# A minibinder against a Campylobacter Panacea domain-containing protein

The starting design is a helical minibinder of 91 residues that rests its second and third helices, with neighbouring loops, against a Panacea domain-containing protein from Campylobacter. All structures and effects described here come from computation, and none from experiment.

Target sequence, possibly a single domain of the protein: MLNYKAAIQAVDYIVKRASPDSLLDKLTILKLLFFAERYSLRKYFQSITNDQFCAMRCGPVASATYDIISFKDTVPIEQKDYAKDIISKIPPYFVKSNGSLLIRDDYDELSDTDIEALDFSIEQFGQYSSSKLIDITHKYKEWNRFEKKLRESDTSFKMEIDDFFEKTNDKTLEYSIIPDERVKISQEFYKEAIFDR

Starting binder: MPTLEELLEEAKEMLREWVEEGKPISLKIDRIIEGLVEVVKKESGEVAEDAREVVKELVRLKAGRYSPGIKDKAREFIRDLEERIRRARRR

Backbone model:
């Protein structure tokens, strides 16, 4: 089941920490969230958001989080109401932090390991252009397996959660030096857990 | 390194504080889970099995904490933890 409070707090955390103006484009936000989610699954066998990721031409996207930060009409009213207190949509493609969450304790829906994952993502990738972030995500198997289908259609594809745990053989992808043994243990615990939806 | 019993007591107290006082579980739950994963890695038999089952329940609880009736499920889990603590003490 989507943890929409954690998703919204994670977006605010990214916007405030990755942008000195507390204003950031949706594409960058969603890529930084993908990197954080990948880290959290691989190291701590837990999703930050429990969101469904989809492969799009511009890389992986947390689909419910994308809809929430876009304030789409299909988003449940309780999620939009919670989001309105924390973030604002700035058309056409930006999100601004409202400044309602100020210190670590205000992010009470994010655990210390969620924050660790977000910090890792922001520190490793927060300085890249959106085109560079797209290029990086296109090298990951969880997206790459859909590359041909994405060239042939103008749609998106549901990503496989197991692909987030695939081995990273290229040590020049410096952001993810989590030992393979830890990743395997994380995958086993994640698969054994039952999530309410 | 905490023992199985110590981690089960921490989990029980965290859940009681959440259910009775509204204190968020997000700040403690991951440390408790990580400690239990270490027990699963280093122990065998009933100790490892208890740790593994509690990890699964904590992950389910974290994921579903906004679901209707989740605090009643947490109260049931507290009773389960009490029984596992009693078993750990008998070992």
């Amino acid at each position: 089941m989507l943890n929409y409070k954690a998703a919204i707090q994670a977006v605010d955390y990214i916007v405030k920490r990755a942008s000195p103006d507390s204003l950031l484009d949706k594409l960058t936000i969603l890529k930084l969230l993908f990197f954080a989610e990948r880290y959290s699954l691989r190291k701590y066998f837990q999703s930050i958001t429990n969101d469904q990721f989809c492969a799009m031409r511009c890389g992986p996207v947390a689909s419910a989080t994308y809809d929430i930060i876009s304030f789409k009409d299909t988003v449940p009213i309780e999620q939009k109401d919670y989001a309105k207190d924390i973030i604002s949509k700035i058309p056409p493609y930006f999100v601004k932090s409202n400044g309602s969450l100020l210190i670590r304790d205000d992010y009470d829906e994010l655990s210390d390991t969620d924050i660790e994952a977000l910090d890792f993502s922001i520190e490793q990738f927060g300085q890249y252009s959106s085109s560079k972030l797209i290029d990086i995500t296109h090298k990951y198997k969880e997206w790459n397996r859909f590359e041909k289908k994405l060239r042939e259609s103008d749609t998106s594809f549901k990503m496989e959660i197991d692909d987030f745990f695939e081995k990273t053989n290229d040590k020049t992808l410096e952001y993810s030096i989590i030992p393979d043994e830890r990743v395997k243990i994380s995958q086993e615990f994640y698969k054994e857990a039952i999530f309410d939806r | 390194m905490p023992t199985l019993e110590e981690l089960l007591e921490e989990a029980k107290e965290m859940l009681r504080e959440w259910v009775e006082e509204g204190k968020p579980i997000s700040l403690k739950i991951d440390r408790i889970i990580e400690g239990l994963v270490e027990v699963v890695k280093k122990e065998s038999g009933e100790v490892a099995e208890d740790a593994r089952e509690v990890v699964k329940e904590l992950v389910r609880l974290k994921a579903g904490r906004y679901s209707p009736g989740i605090k009643d499920k947490a109260r049931e889990f507290i009773r389960d933890l009490e029984e596992r603590i009693r078993r750990a003490r008998r070992r």

Binder I33, V37, V55 and V59 gather around target F45, with V37 and V55 also reaching F189. On one flank, binder E34 pairs with target R182, and binder R52 and K56 with target E192. On the other, binder S26, D30, K62, R65 and Y66 meet the target's polar stretch from D108 to D114. Each step tests a replacement in the incumbent, the best design so far.

## V37->I

The first step, V37->I, is expected to make little difference. In helix 2, valine lies against target F45 and F189, whereas the larger isoleucine contacts R182 instead. The extra carbon seems to be accommodated without benefit, and valine stays.

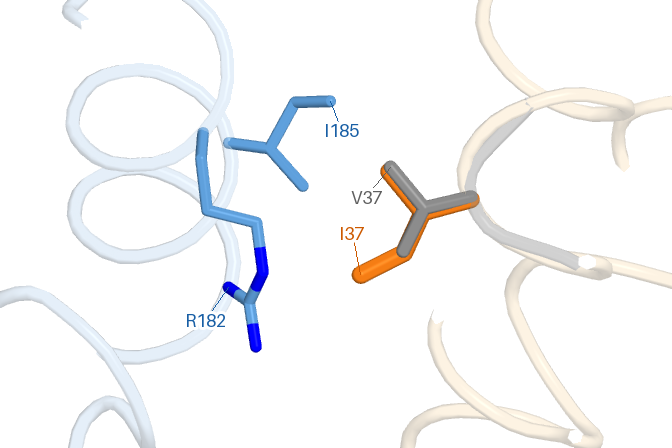
V37->I near target R182 and I185, with the old binder laid onto the new pose, the old side chain gray, the new one orange and target residues blue. Each close-up shows one of several predicted models, with close polar atoms joined by dashes; the text goes by what most predictions agree on, which may be fewer bonds.

## K62->E

K62->E is expected to hurt. The helix 3 lysine forms a hydrogen bond with target Q46 and a salt bridge with D114, while the variant cannot be placed reliably on the target. Reversing the charge beside an aspartate probably turns attraction into repulsion.

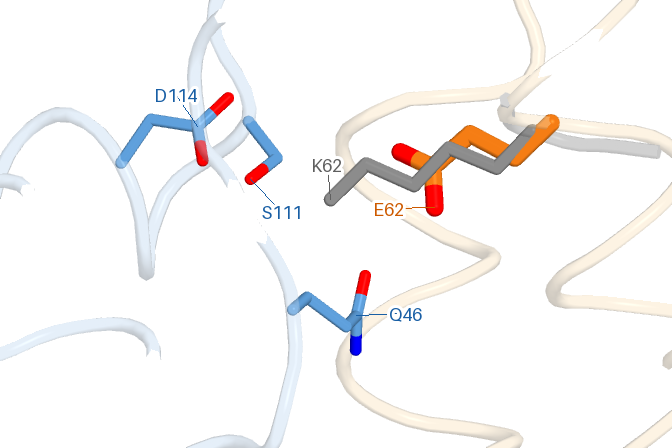
K62->E laid onto the earlier design's pose, with target Q46, S111 and D114.

## R52->I

R52->I should also hurt. This helix 3 arginine both leans on target F189 and pairs with E192. The isoleucine variant yields no dependable model of the complex, but a short, branched hydrocarbon plausibly lacks the reach and charge for that double role.

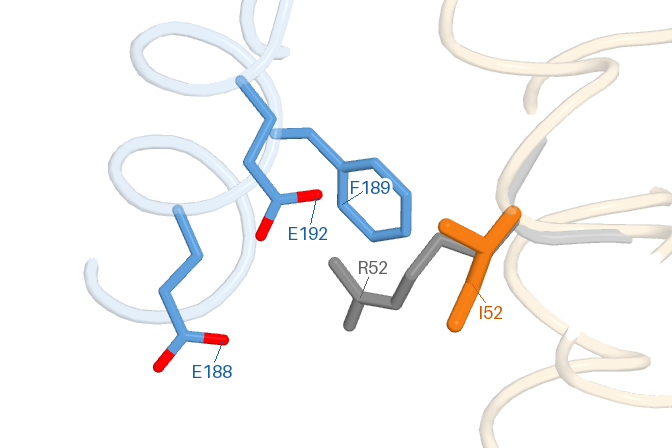
R52->I laid onto the earlier design's pose, with target E188, F189 and E192.

## I33->Y

No real change is expected from I33->Y in helix 2. Isoleucine touches target F45, while tyrosine rests against Q46 and hydrogen-bonds to it. Further contacts appear, including binder P24 with target D108 and binder R60 with the backbone of target D196. These may merely offset the lost hydrophobic contact, and isoleucine is retained.

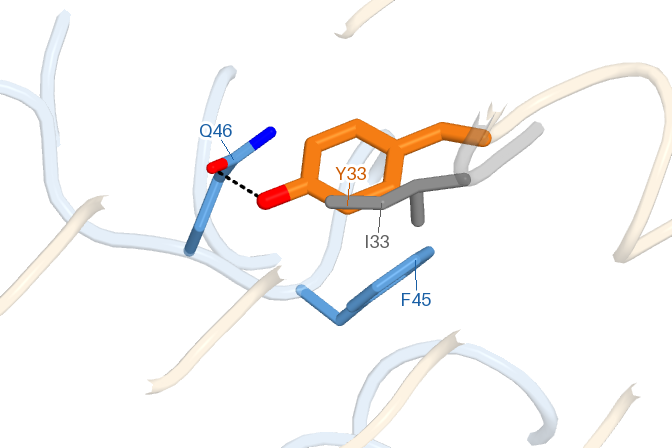
I33->Y with target F45 and Q46.

## V37->A

Trimming the side chain with V37->A is expected to hurt, and the binder's placement becomes uncertain. Alanine probably leaves a gap where valine meets target F45 and F189. Since isoleucine is tolerated, the position appears to need some nonpolar bulk without demanding an exact shape.

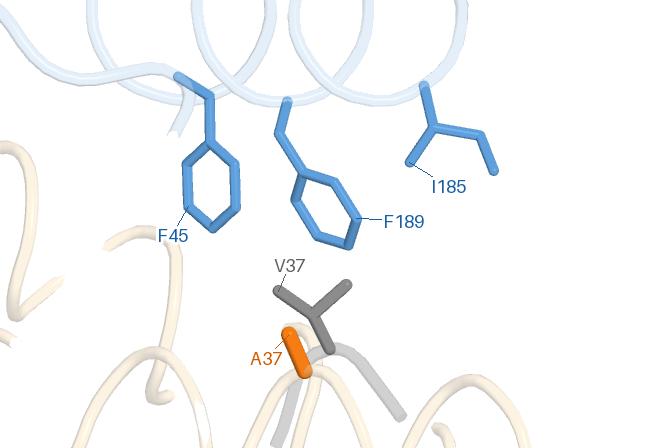
V37->A with target F45, I185 and F189.

## A63->Q

A63->Q is expected to help, and it gives a new incumbent. The helix 3 alanine only grazes target M1 and N50. Glutamine reaches the backbone of target S47 with a hydrogen bond, and binder V59 gains contact with target Q46. A longer polar side chain seems to put an underused edge position to work.

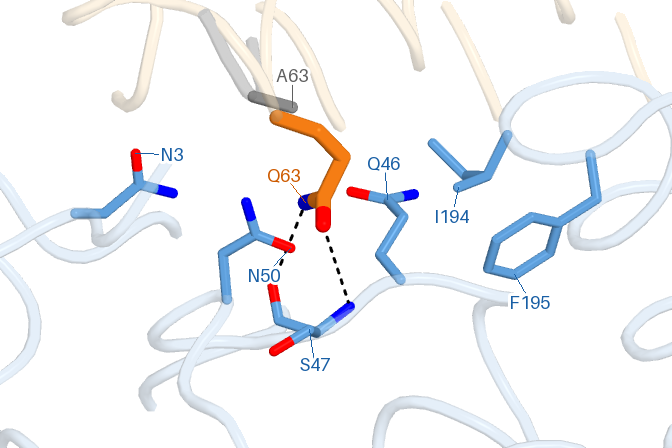
A63->Q with target residues including Q46, S47 and N50.

## R52->N

With R52->N, the expectation is that the replacement hurts. Asparagine hardly reaches target F189 or E192, giving up both the packing and the salt bridge of arginine, and binder V59 loses target Q46. Short side chains, polar or nonpolar, thus look like poor substitutes here.

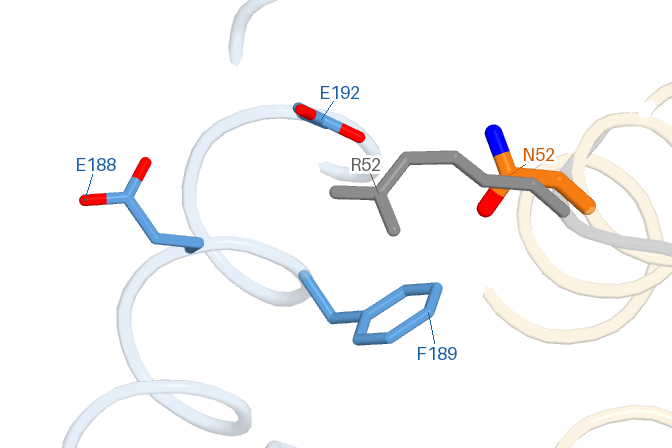
R52->N with target E188, F189 and E192.

## D30->L

D30->L is expected to hurt badly. In the incumbent, this helix 2 aspartate hydrogen-bonds to target S111 and T113 and to the backbone of D112 and T113. The leucine variant has no trustworthy docked arrangement. Leucine cannot make those bonds and would probably cover polar groups that need partners.

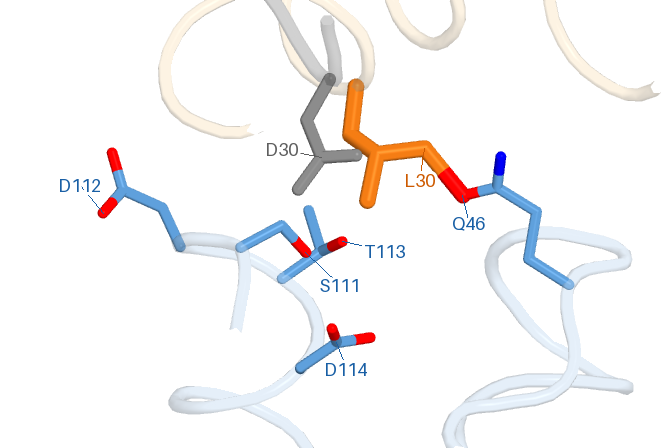
D30->L with target Q46 and S111 through D114.

## K62->Q

The step K62->Q comes out about neutral. Lysine's hydrogen bonds to target Q46 and S111 give way to faint contact with N3 and Q46, while binder Q63 settles against target Q46. Lysine stays, though its positive charge appears dispensable. The trouble with glutamate is more likely the added negative charge.

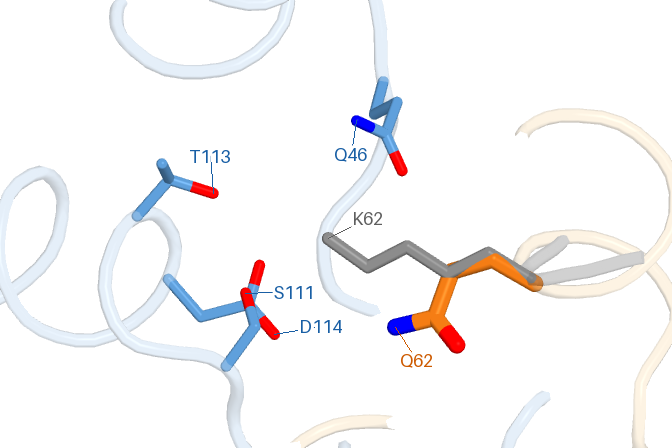
K62->Q with target Q46, S111, T113 and D114.

## Y66->H

Y66->H is expected neither to help nor to hurt. The smaller ring at this loop position keeps the hydrogen bond to target E109 but loses tyrosine's contacts with N3 and K5. That packing apparently contributes little, and the incumbent is unchanged.

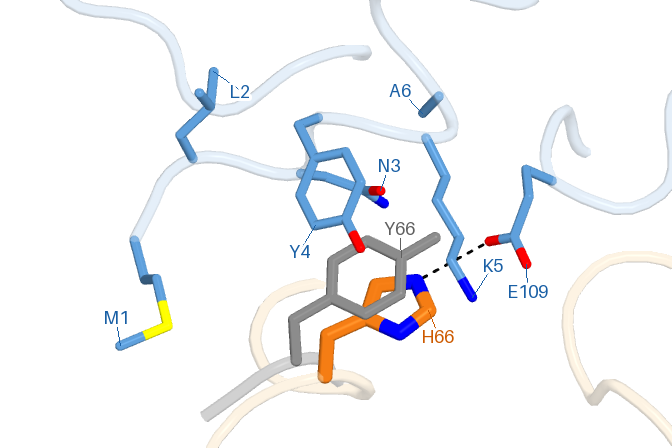
Y66->H with target M1 through A6 and E109.

## D30->N

D30->N should help, so it joins Q63 in the incumbent. Asparagine keeps a hydrogen bond to target T113, adds one to Q46 and fits against S111 and T113. Aspartate's bonds to S111 and the target backbone go, as does the contact of binder S26 with target S111.

The amide probably suits this site because it still hydrogen-bonds, unlike leucine, while removing a negative charge near target D112 and D114.

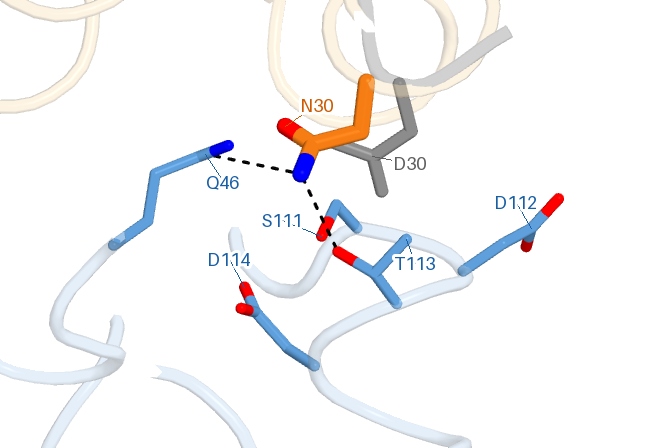
D30->N with target Q46 and S111 through D114.

## S26->A

The loop replacement S26->A is expected to help and is carried forward. Serine and alanine both sit against target E109 and L110, and binder R60 loses a hydrogen bond to the backbone of target D196, so the contacts do not explain the gain. Serine's initial bond to target D108 is already absent in the incumbent, so its hydroxyl may have little to do.

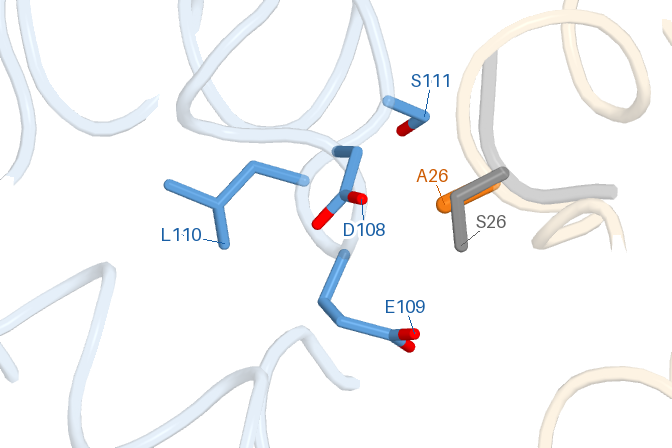
S26->A with target D108, E109, L110 and S111.

## L27->D

Next door, L27->D is expected to hurt considerably. Leucine lies against target D108. Aspartate gains a salt bridge with target R104 and a hydrogen bond to the backbone of D112, but sits close to that residue's negative charge.

Other bonds form, including a salt bridge from binder R31 to target D112, while binder A26, N30 and K62 lose contacts with target L110, T113 and S111, respectively. Repulsion and disturbed packing probably outweigh the new bonds.

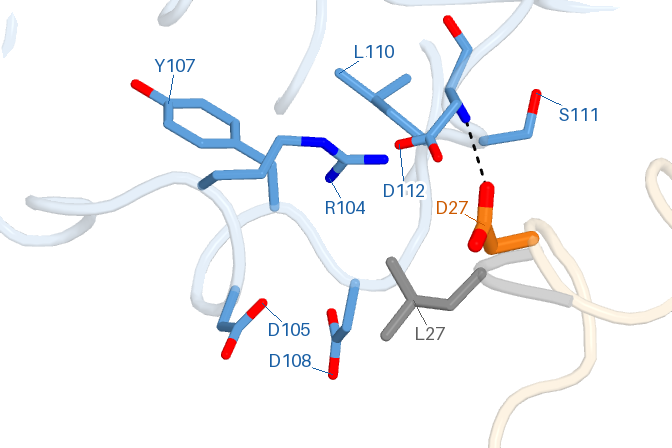
L27->D with target residues including R104, D108, S111 and D112.

## S67->V

S67->V leaves the outlook essentially unchanged and is not adopted. Valine makes fuller contact with target M1 than the loop serine does, while binder K62 loses its hydrogen bond to target S111. Packing against a chain end, which is often mobile, may be worth little.

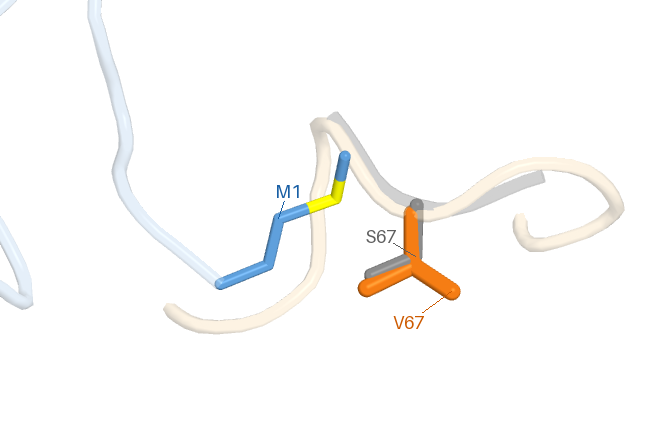
S67->V with target M1.

## K62->Y

K62->Y is expected to hurt. Tyrosine hydrogen-bonds to target D114, replacing lysine's salt bridge there and dropping its bonds to Q46 and S111. New contacts from binder K56 and Q63 do not compensate. Because glutamine is tolerated, a bulky, rigid ring in this polar space is a likelier cause than the loss of charge alone.

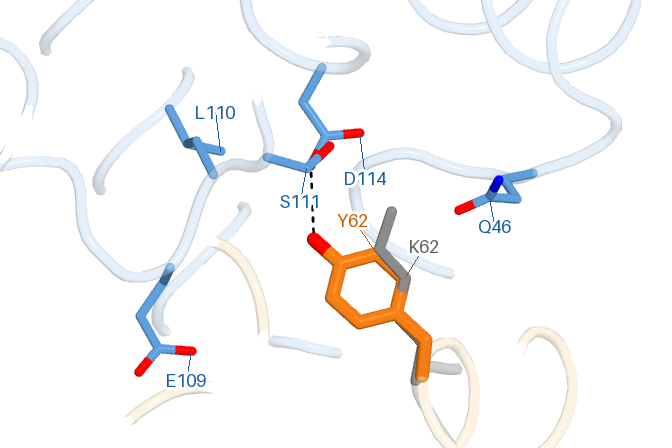
K62->Y with target residues including Q46, S111 and D114.

## E34->W

E34->W should hurt severely. The helix 2 glutamate touches target Y44 and pairs with R182. Tryptophan spreads over Y44, F45 and R182 but forfeits the salt bridge, and binder K41 now lies near the like-charged R182. Across the interface, binder K62 loses its pairing with target D114 and binder V59 its contact with target Q46. The large ring plausibly shifts the binder as well as spoiling the charge balance.

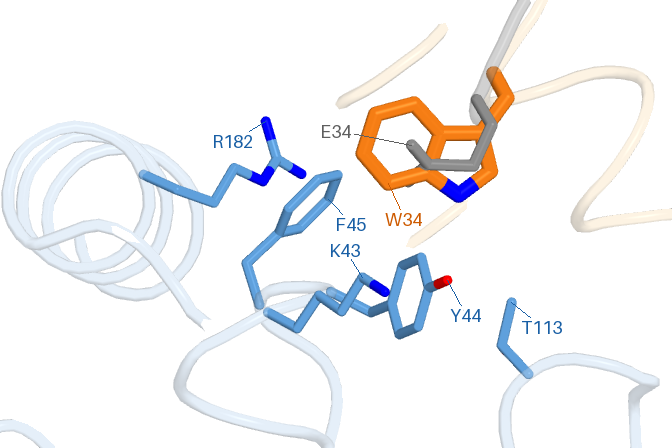
E34->W with target residues including Y44, F45 and R182.

## K56->S

Little effect is expected from K56->S. In the incumbent, this helix 3 lysine rests on target E192 and pairs with D196, whereas serine only skims E192 and A193. Binder R52 gains packing against target E192, and binder A26 and N30 gain hydrogen bonds to target S111, which may make up the loss. Lysine is kept.

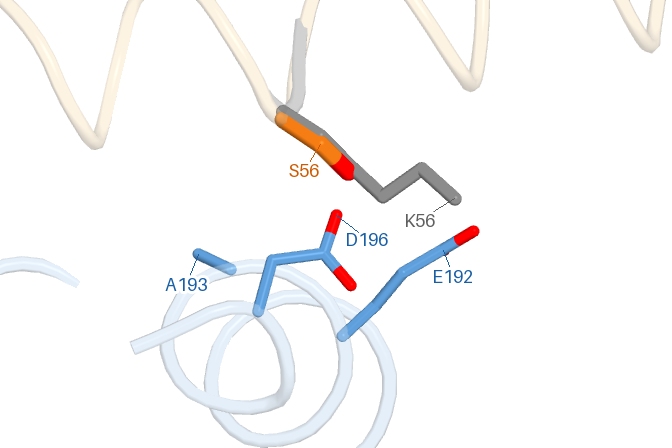
K56->S with target E192, A193 and D196.

## The resulting design

The best design carries S26->A/D30->N/A63->Q. It is expected to be much better than the start, and its interface is predicted with confidence.

Final binder: MPTLEELLEEAKEMLREWVEEGKPIALKINRIIEGLVEVVKKESGEVAEDAREVVKELVRLKQGRYSPGIKDKAREFIRDLEERIRRARRR

In this model, binder Q63 bonds through its backbone to target N50 instead of bonding to S47, so the explanation for its benefit is tentative. Binder K73 lies near the like-charged target R197, a pairing that remains untested.

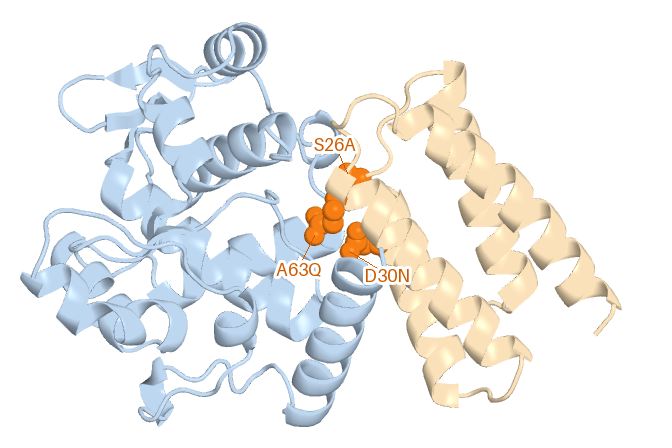
The final complex, with the target pale blue, the binder pale orange and side chains that differ from the start as orange spheres.

## What this target wants

The predictions favor a hydrophobic centre over target F45 and F189, supplied by binder positions 33, 37, 55 and 59. Position 37 does better with valine or isoleucine than alanine, position 33 tolerates tyrosine, and 55 and 59 are untested. On the flank, they favor glutamate at binder 34 for target R182 and arginine at 52 for target F189 and E192.

Along the target's acidic stretch from D108 to D114, the preferred binder residues are alanine at 26, leucine at 27, asparagine at 30 and lysine or glutamine at 62. Glutamine at 63 suits the nearby edge, while 56, 66 and 67 accept the alternatives tried.

The modelled results argue against acids at binder 27 and 62, leucine at 30, large rings at 34 and 62, and short side chains at 52. Extra contacts alone are a poor guide here, since they can come at the cost of charge balance and the fit of neighbouring residues.